Researcher: The binder covers a mostly helical surface of Mycobacterium RNA polymerase subunit sigma-70, where aromatic and aliphatic side chains lie among arginines and acidic residues.

The target sequence is: MTASRVGAPDPGLVEVLAGARTIALNFWNADEFDIYDCLRRSWYVREMPIALAAVLRATRRAVPGGDLYAVNDAEGCTAQRIAEVFNVAIAKVLQAQRKSGTQVAGAAKSVPFTGGGGR

The starting minibinder, 91 residues long, is: MKEGLRRELLEVLDEFERLIEESGSPFKAEAVAVVRVFKEEIAEIEVLGELVDRAREAARWLEKLTRRMGNDPAFVRALERFKRLAREVAA

This is the structural model for those sequences.
Amino acid sequence: MTASRVGAPDPGLVEVLAGARTIALNFWNADEFDIYDCLRRSWYVREMPIALAAVLRATRRAVPGGDLYAVNDAEGCTAQRIAEVFNVAIAKVLQAQRKSGTQVAGAAKSVPFTGGGGR
Amino acid sequence: MKEGLRRELLEVLDEFERLIEESGSPFKAEAVAVVRVFKEEIAEIEVLGELVDRAREAARWLEKLTRRMGNDPAFVRALERFKRLAREVAA
């Protein structure tokens, strides 16, 4: 009901994604604690006022085609690879927050290094 | 295009919601939330390739859900229907 307040992304979104990243680094397993488990666990334990749909949509923007299982089930996937998905998602959320509050004045400010260096 | 198949996919997801709610699972609120995300996405996707990919992803998630529900026969039947529809969308 309080979604889409002017000037801010959903409160708690970055927190849930960062929690999912921590969970992934410590517990991710392709079969028993997959990327969905990392997300839902972080969302559940934080009792956040945001909808899980917002968390999942943000995460889908961090992967090509939005297919979380394409990344999760890929050969050689690791907890670090899953954590990088959340890093990219966080960067995109923060970038969207900057665009909503800032014109193009910060075009030279880079997003934090993300994604590309991981295997 | 393939709007009849989209409608059938959504109907099966409705059935999964009912099955989850009736299951008494300690994870039902979380599982229903995920199913509702898939319903929203499948209803809104306009590009066929994206619909195929999302239906396939949903089928994989539902397969894991079904296993967590102990392969309850009602879940297995709904899963097999969903997987068949997802293949038809891809054809």
């Amino acid at each position: 009901m309080t979604a889409s307040r002017v000037g801010a992304p959903d409160p708690g979104l970055v927190e849930v994604l960062a929690g999912a990243r921590t969970i992934a680094l410590n517990f991710w397993n392709a079969d028993e604690f997959d990327i969905y488990d990392c997300l839902r666990r972080s969302w559940y334990v934080r009792e956040m006022p945001i909808a899980l749909a917002a968390v999942l949509r943000a995460t889908r923007r961090a992967v090509p085609g939005g297919d979380l299982y394409a990344v999760n089930d890929a050969e050689g996937c690791t907890a670090q690879r899953i954590a990088e998905v959340f890093n990219v998602a966080i960067a995109k959320v923060l970038q969207a927050q900057r665009k909503s509050g800032t014109q193009v004045a910060g075009a030279a400010k880079s997003v934090p290094f993300t994604g590309g260096g991981g295997r | 295009m393939k709007e009849g198949l989209r409608r059938e996919l959504l109907e099966v997801l409705d059935e999964f919601e009912r099955l989850i709610e009736e299951s008494g699972s300690p994870f039902k609120a979380e599982a229903v939330a995920v199913v509702r995300v898939f319903k929203e996405e499948i209803a809104e996707i306009e590009v066929l390739g994206e619909l195929v990919d999302r239906a396939r992803e949903a089928a994989r998630w539902l397969e894991k859900l079904t296993r967590r529900m102990g392969n309850d026969p009602a879940f297995v039947r709904a899963l097999e229907r969903f997987k068949r529809l997802a293949r038809e969308v891809a054809a």

Modeller: None of these binders has been made or assayed, so every structure and binding effect is a prediction. The binder faces the target with helices 2 and 3. Each round mutates the best design so far and is judged against it.

Researcher: The first round pairs I45A, in a loop, with T66A, in helix 3. Neither original residue keeps steady contact with the target. What happens?

Modeller: The predicted effect is strongly negative, and the binder can no longer be placed reliably. The contacts don't explain this, though either residue might support the binder's own fold. We keep the starting design.

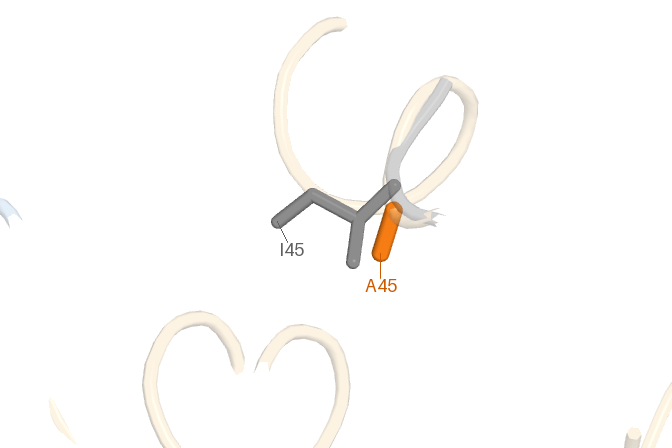
I45A overlaid on the earlier pose, with the old side chain gray, the new one orange, and no target residue (otherwise blue) near enough to draw. Here and below, any dashes link polar atoms that lie close in one sampled model; the description keeps to bonds found in a majority of the models.

Researcher: R54, in helix 3, rests against target R60 despite their like charges. What about R54K?

Modeller: It has a large negative predicted effect, leaving the binding mode uncertain. Lysine keeps the charge, so arginine's flat guanidinium group, which can stack on another arginine, may be what matters.

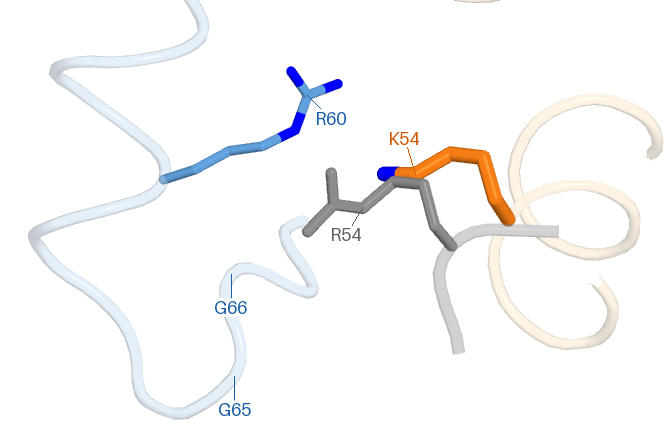
R54K beside target R60, G65 and G66.

Researcher: Next come F27W and E41R. Loop residue F27 grazes target R40, while E41, in helix 2, forms a salt bridge with target R60.

Modeller: Together their predicted effect is sharply negative, and no dependable complex emerges. Arginine at 41 would replace attraction with repulsion, but the tryptophan could also contribute.

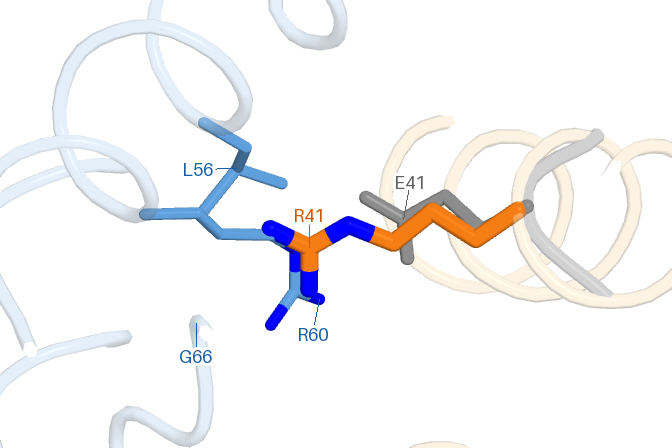
E41R overlaid on the earlier pose, with target L56, R60 and G66.

Researcher: E57, in helix 3, pairs with target R60, hydrogen-bonds to target Y36 and the L68 backbone, and lies against target Y69 and the like-charged D67. How does E57W fare?

Modeller: The prediction is strongly negative, with no clear docking. Tryptophan probably crowds the site, and it cannot replace the carboxylate's polar bonds.

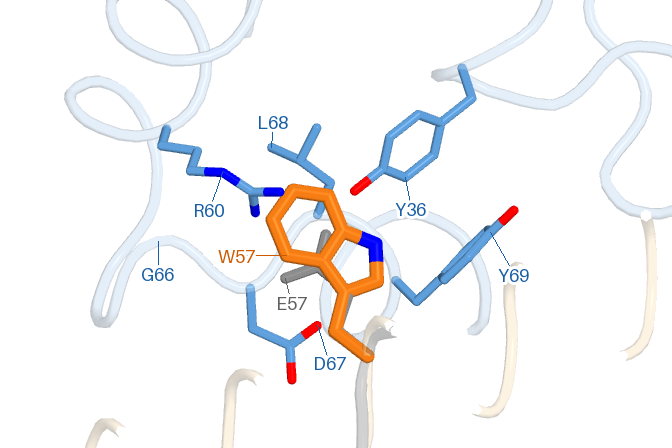
E57W overlaid on the earlier pose, among target Y36, R60 and G66 through Y69.

Researcher: And E41D, at the residue that bridges to target R60?

Modeller: Its predicted effect is negative, and the placement becomes doubtful. Aspartate has the same charge but is one carbon shorter, suggesting that the bridge needs glutamate's reach.

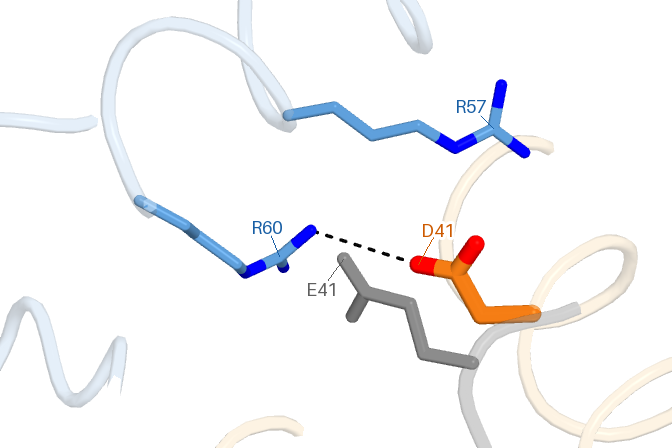
E41D with target R57 and R60.

Researcher: Now take A33I with R54E. A33, in helix 2, sits against target W43, and R54 against target R60.

Modeller: The pair is heavily negative in the prediction and gives no trustworthy arrangement. Isoleucine may be too bulky beside W43, or glutamate may forfeit the arginine's packing despite its complementary charge. This round cannot separate the two.

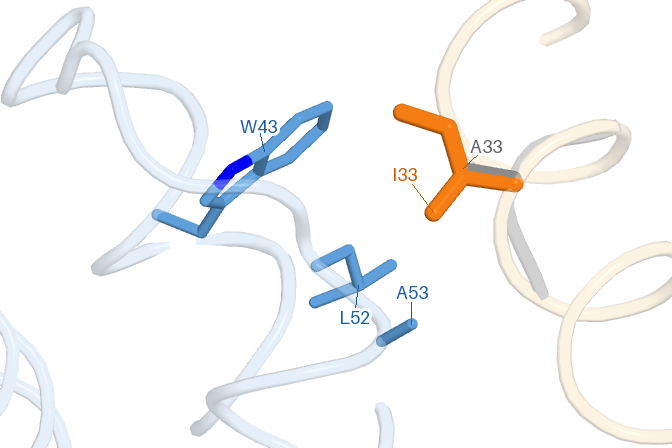
A33I overlaid on the earlier pose, near target W43, L52 and A53.

Researcher: W61, in helix 3, leans on target Y36. What does W61F do?

Modeller: The predicted effect is negative, with the binder's position unresolved. Phenylalanine is still aromatic, but its smaller ring probably covers less of the target.

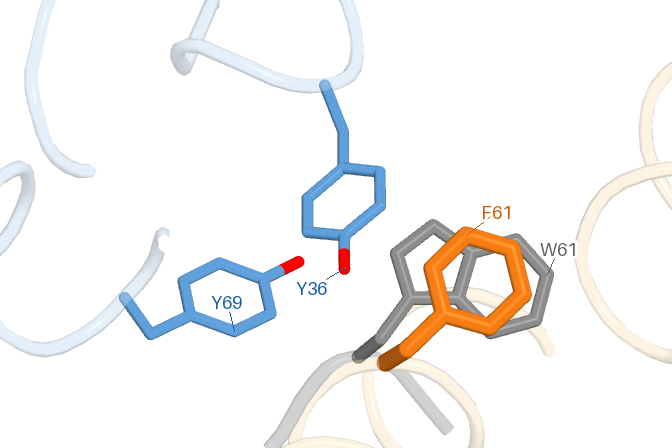
W61F with target Y36 and Y69.

Researcher: E41Q and E57V change both glutamates that pair with target R60, including the one bonded to target Y36 and L68. What follows?

Modeller: A large negative effect is predicted, without a convincing complex. Removing both charges plausibly leaves that arginine uncompensated, although neither mutation is isolated. The starting design is still the best so far.

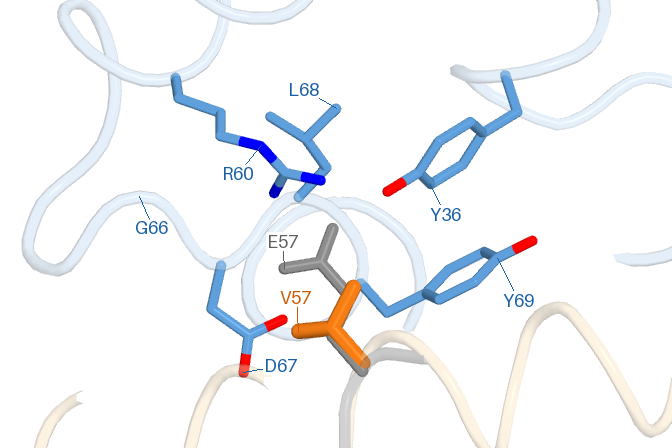
E57V overlaid on the earlier pose, among target Y36, R60 and G66 through Y69.

Researcher: What about F27D with D53V? F27 only brushes target R40, and D53, in helix 3, hardly reaches target D67.

Modeller: The predicted effect is strongly positive, and both mutations carry forward. D27 lightly touches target R40 and R41, while V53 packs against target D67. One mutation puts an acid near arginines, and the other removes an acid near an acid. Better charge matching is a likely reason, but the credit belongs to the pair.

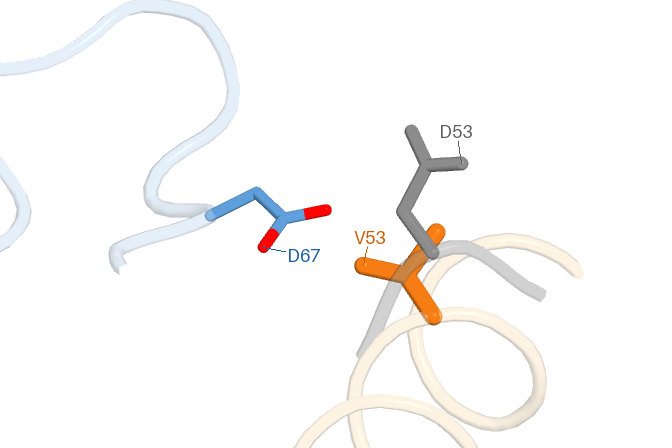
D53V beside target D67.

Researcher: On that new design, consider V37I. V37, in helix 2, nestles among target L52, A53 and L56.

Modeller: The effect is predicted to be strongly negative, and the docking becomes unreliable. This hydrophobic patch apparently has little room for even one more carbon.

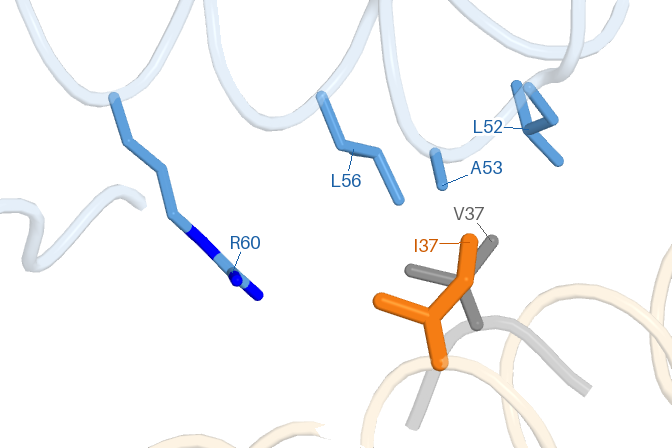
V37I with target L52, A53, L56 and R60.

Researcher: A29, also in helix 2, makes glancing contact with target Y44. How does A29E compare?

Modeller: It has a positive predicted effect and is kept. E29 lies against Y44 and hydrogen-bonds to it, probably because the longer side chain can reach the tyrosine and offer its hydroxyl an acceptor.

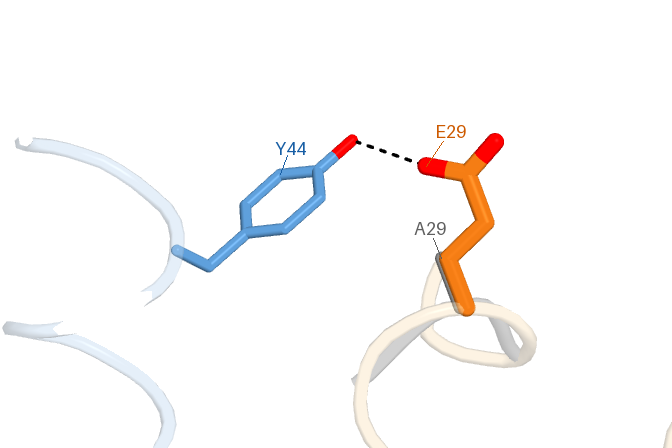
A29E beside target Y44.

Researcher: Next are V34T and L62F. V34, in helix 2, rests on target R40, while L62, in helix 3, has no lasting target contact.

Modeller: Their combined predicted effect is strongly negative. T34 contacts target Y36 instead, and F62 stays off the interface. Binder E29 loses its hold on target Y44, and binder E30 its salt bridge to target R41. Helix 2 may have shifted, through either mutation.

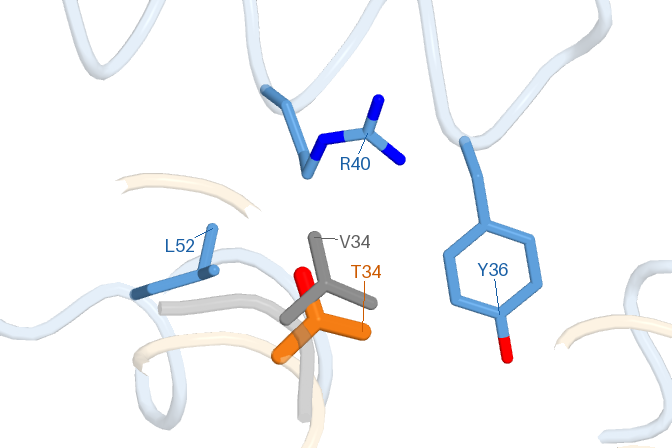
V34T with target Y36, R40 and L52.

Researcher: What about E57G? In this design E57 bonds to target Y36, R60 and the backbone of both L68 and Y69.

Modeller: The predicted effect is large and negative, with no settled binding mode. Glycine removes the side chain behind that network and may also loosen the helix.

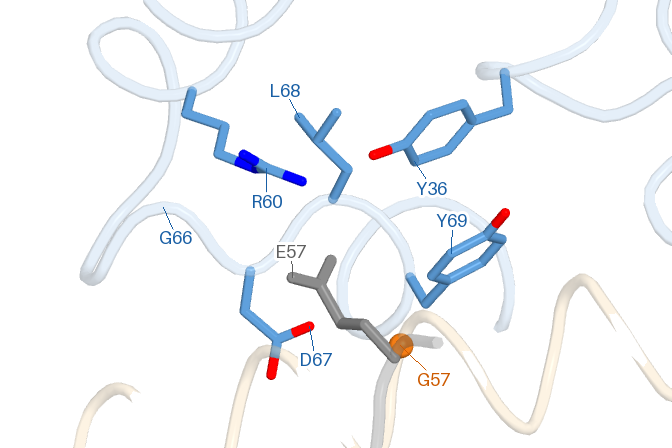
E57G among target Y36, R60 and G66 through Y69.

Researcher: F38, in helix 2, presses against target Y36. And F38I?

Modeller: That comes out strongly negative in the prediction, and the complex is poorly defined. Isoleucine is also hydrophobic, so the ring's shape and reach seem to count.

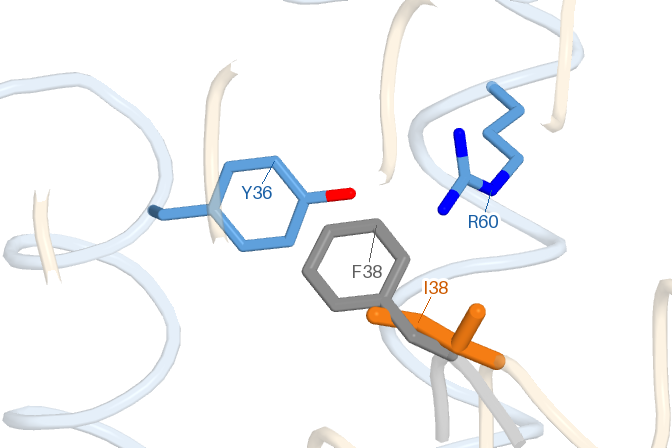
F38I with target Y36 and R60.

Researcher: E57F puts a ring in place of the glutamate linking target Y36, R60 and the nearby backbone. What is the result?

Modeller: A strongly negative predicted effect, with no credible placement. Both rings and glycine fare badly here, which points to the lost carboxylate more than to size alone.

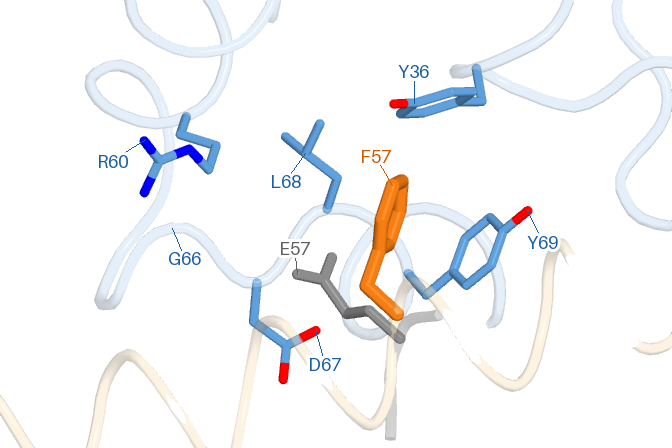
E57F among target Y36, R60 and G66 through Y69.

Researcher: How about V34S alone, where valine packs against target R40?

Modeller: The predicted effect is sharply negative. S34 scarcely meets R40, and binder E29 again loses its hydrogen bond and packing with target Y44. As threonine also suggested, valine's nonpolar bulk may help seat this helix.

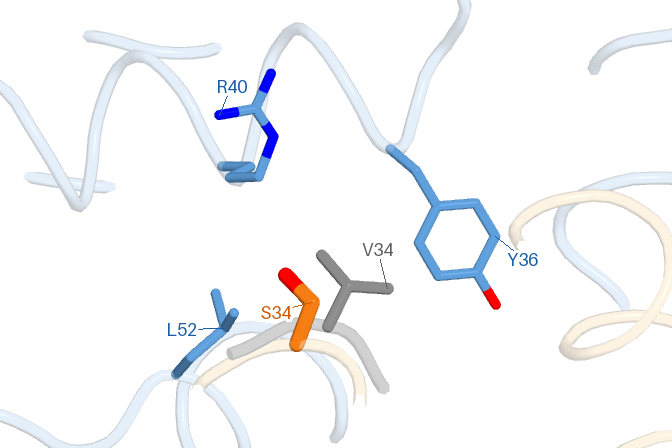
V34S with target Y36, R40 and L52.

Researcher: E30, in helix 2, forms salt bridges with target R40 and R41 and touches target Y44. What does E30L give?

Modeller: A large negative effect is predicted. L30 packs against R40 and Y44, with a backbone hydrogen bond to R40, and binder K64 gains contact with target Y69. These apparently cannot make up for the lost salt bridges.

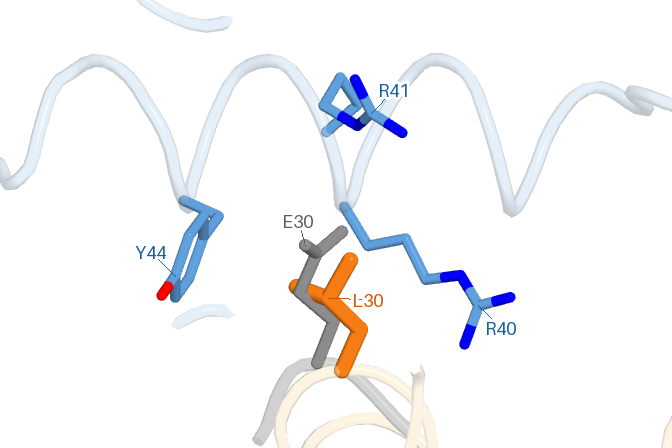
E30L with target R40, R41 and Y44.

Researcher: W61 now touches both Y36 and Y69 on the target. What about W61L?

Modeller: Its predicted effect is negative, so tryptophan stays. Leucine still touches both tyrosines, so the contacts alone don't explain the result. As with phenylalanine, a smaller packing surface may be responsible.

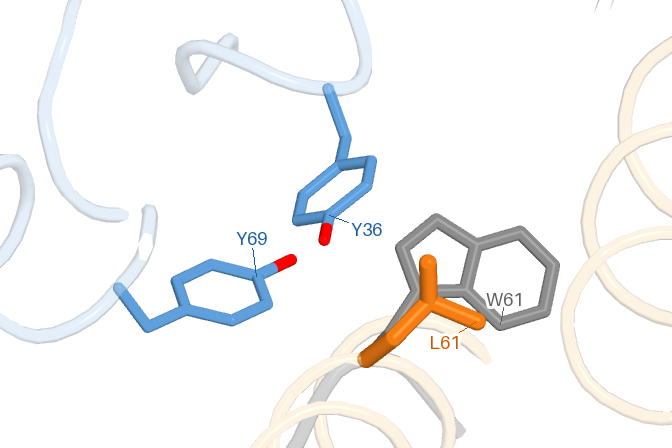
W61L with target Y36 and Y69.

Researcher: A31, in helix 2, has no consistent contact with the target. How does A31Y fare?

Modeller: The predicted effect is positive, and the mutation is kept. Y31 packs against target R40. Elsewhere, binder D27 gains a salt bridge to target R41, and binder R68 a hydrogen bond to the backbone of target E32. The ring may give R40 a broad face to rest on, steadying the neighboring contacts.

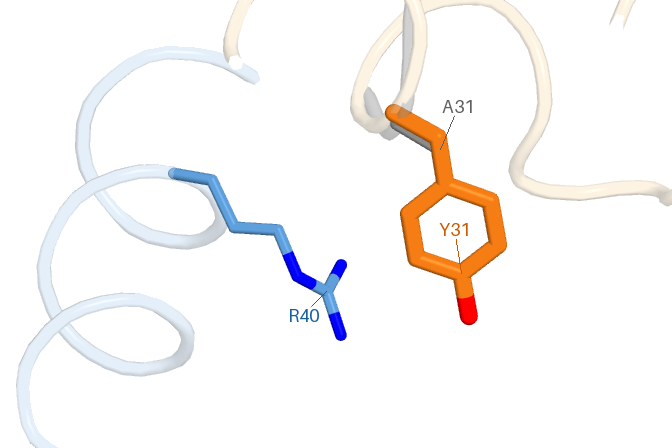
A31Y beside target R40.

Researcher: Which design is best overall?

Modeller: The one carrying F27D, A29E, A31Y and D53V, whose predicted effect relative to the start is strongly positive. Its interface is modelled with confidence.

Its sequence is: MKEGLRRELLEVLDEFERLIEESGSPDKEEYVAVVRVFKEEIAEIEVLGELVVRAREAARWLEKLTRRMGNDPAFVRALERFKRLAREVAA

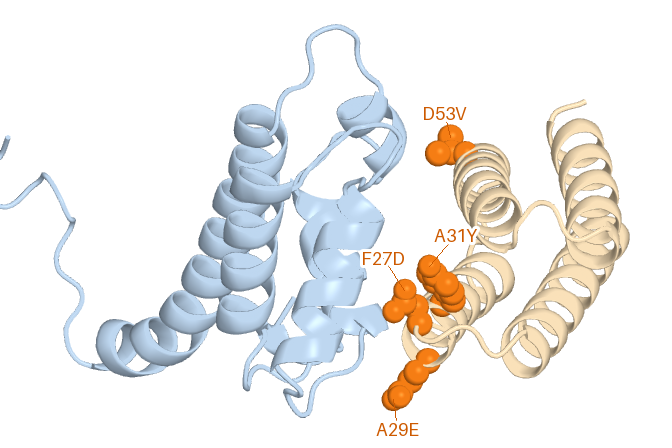
The final complex, with the target pale blue, the binder pale orange and side chains that differ from the start as orange spheres.

Researcher: So what does this target want from a binder?

Modeller: The predictions favor acids facing its arginines: binder E30 at target R40 and R41, and binder E41 and E57 at target R60. Position 41 appears to need glutamate's length, and position 57 its hydrogen bonds. Binder D27 near target R41 and V53 against target D67 are favored as a pair.

They also favor closely fitted packing: valines at binder positions 34 and 37, and the large aromatics F38 and W61 against target Y36. Around these, binder E29 meets target Y44, binder Y31 meets target R40, and binder R54 is preferred to lysine beside target R60. The small A33 against target W43 is worth keeping, though it is never changed alone.

The changes to avoid, on these predictions, are removing or shortening those glutamates, enlarging V37, making position 34 polar and shrinking the aromatics. Even substitutions that look conservative are expected to weaken binding on this surface.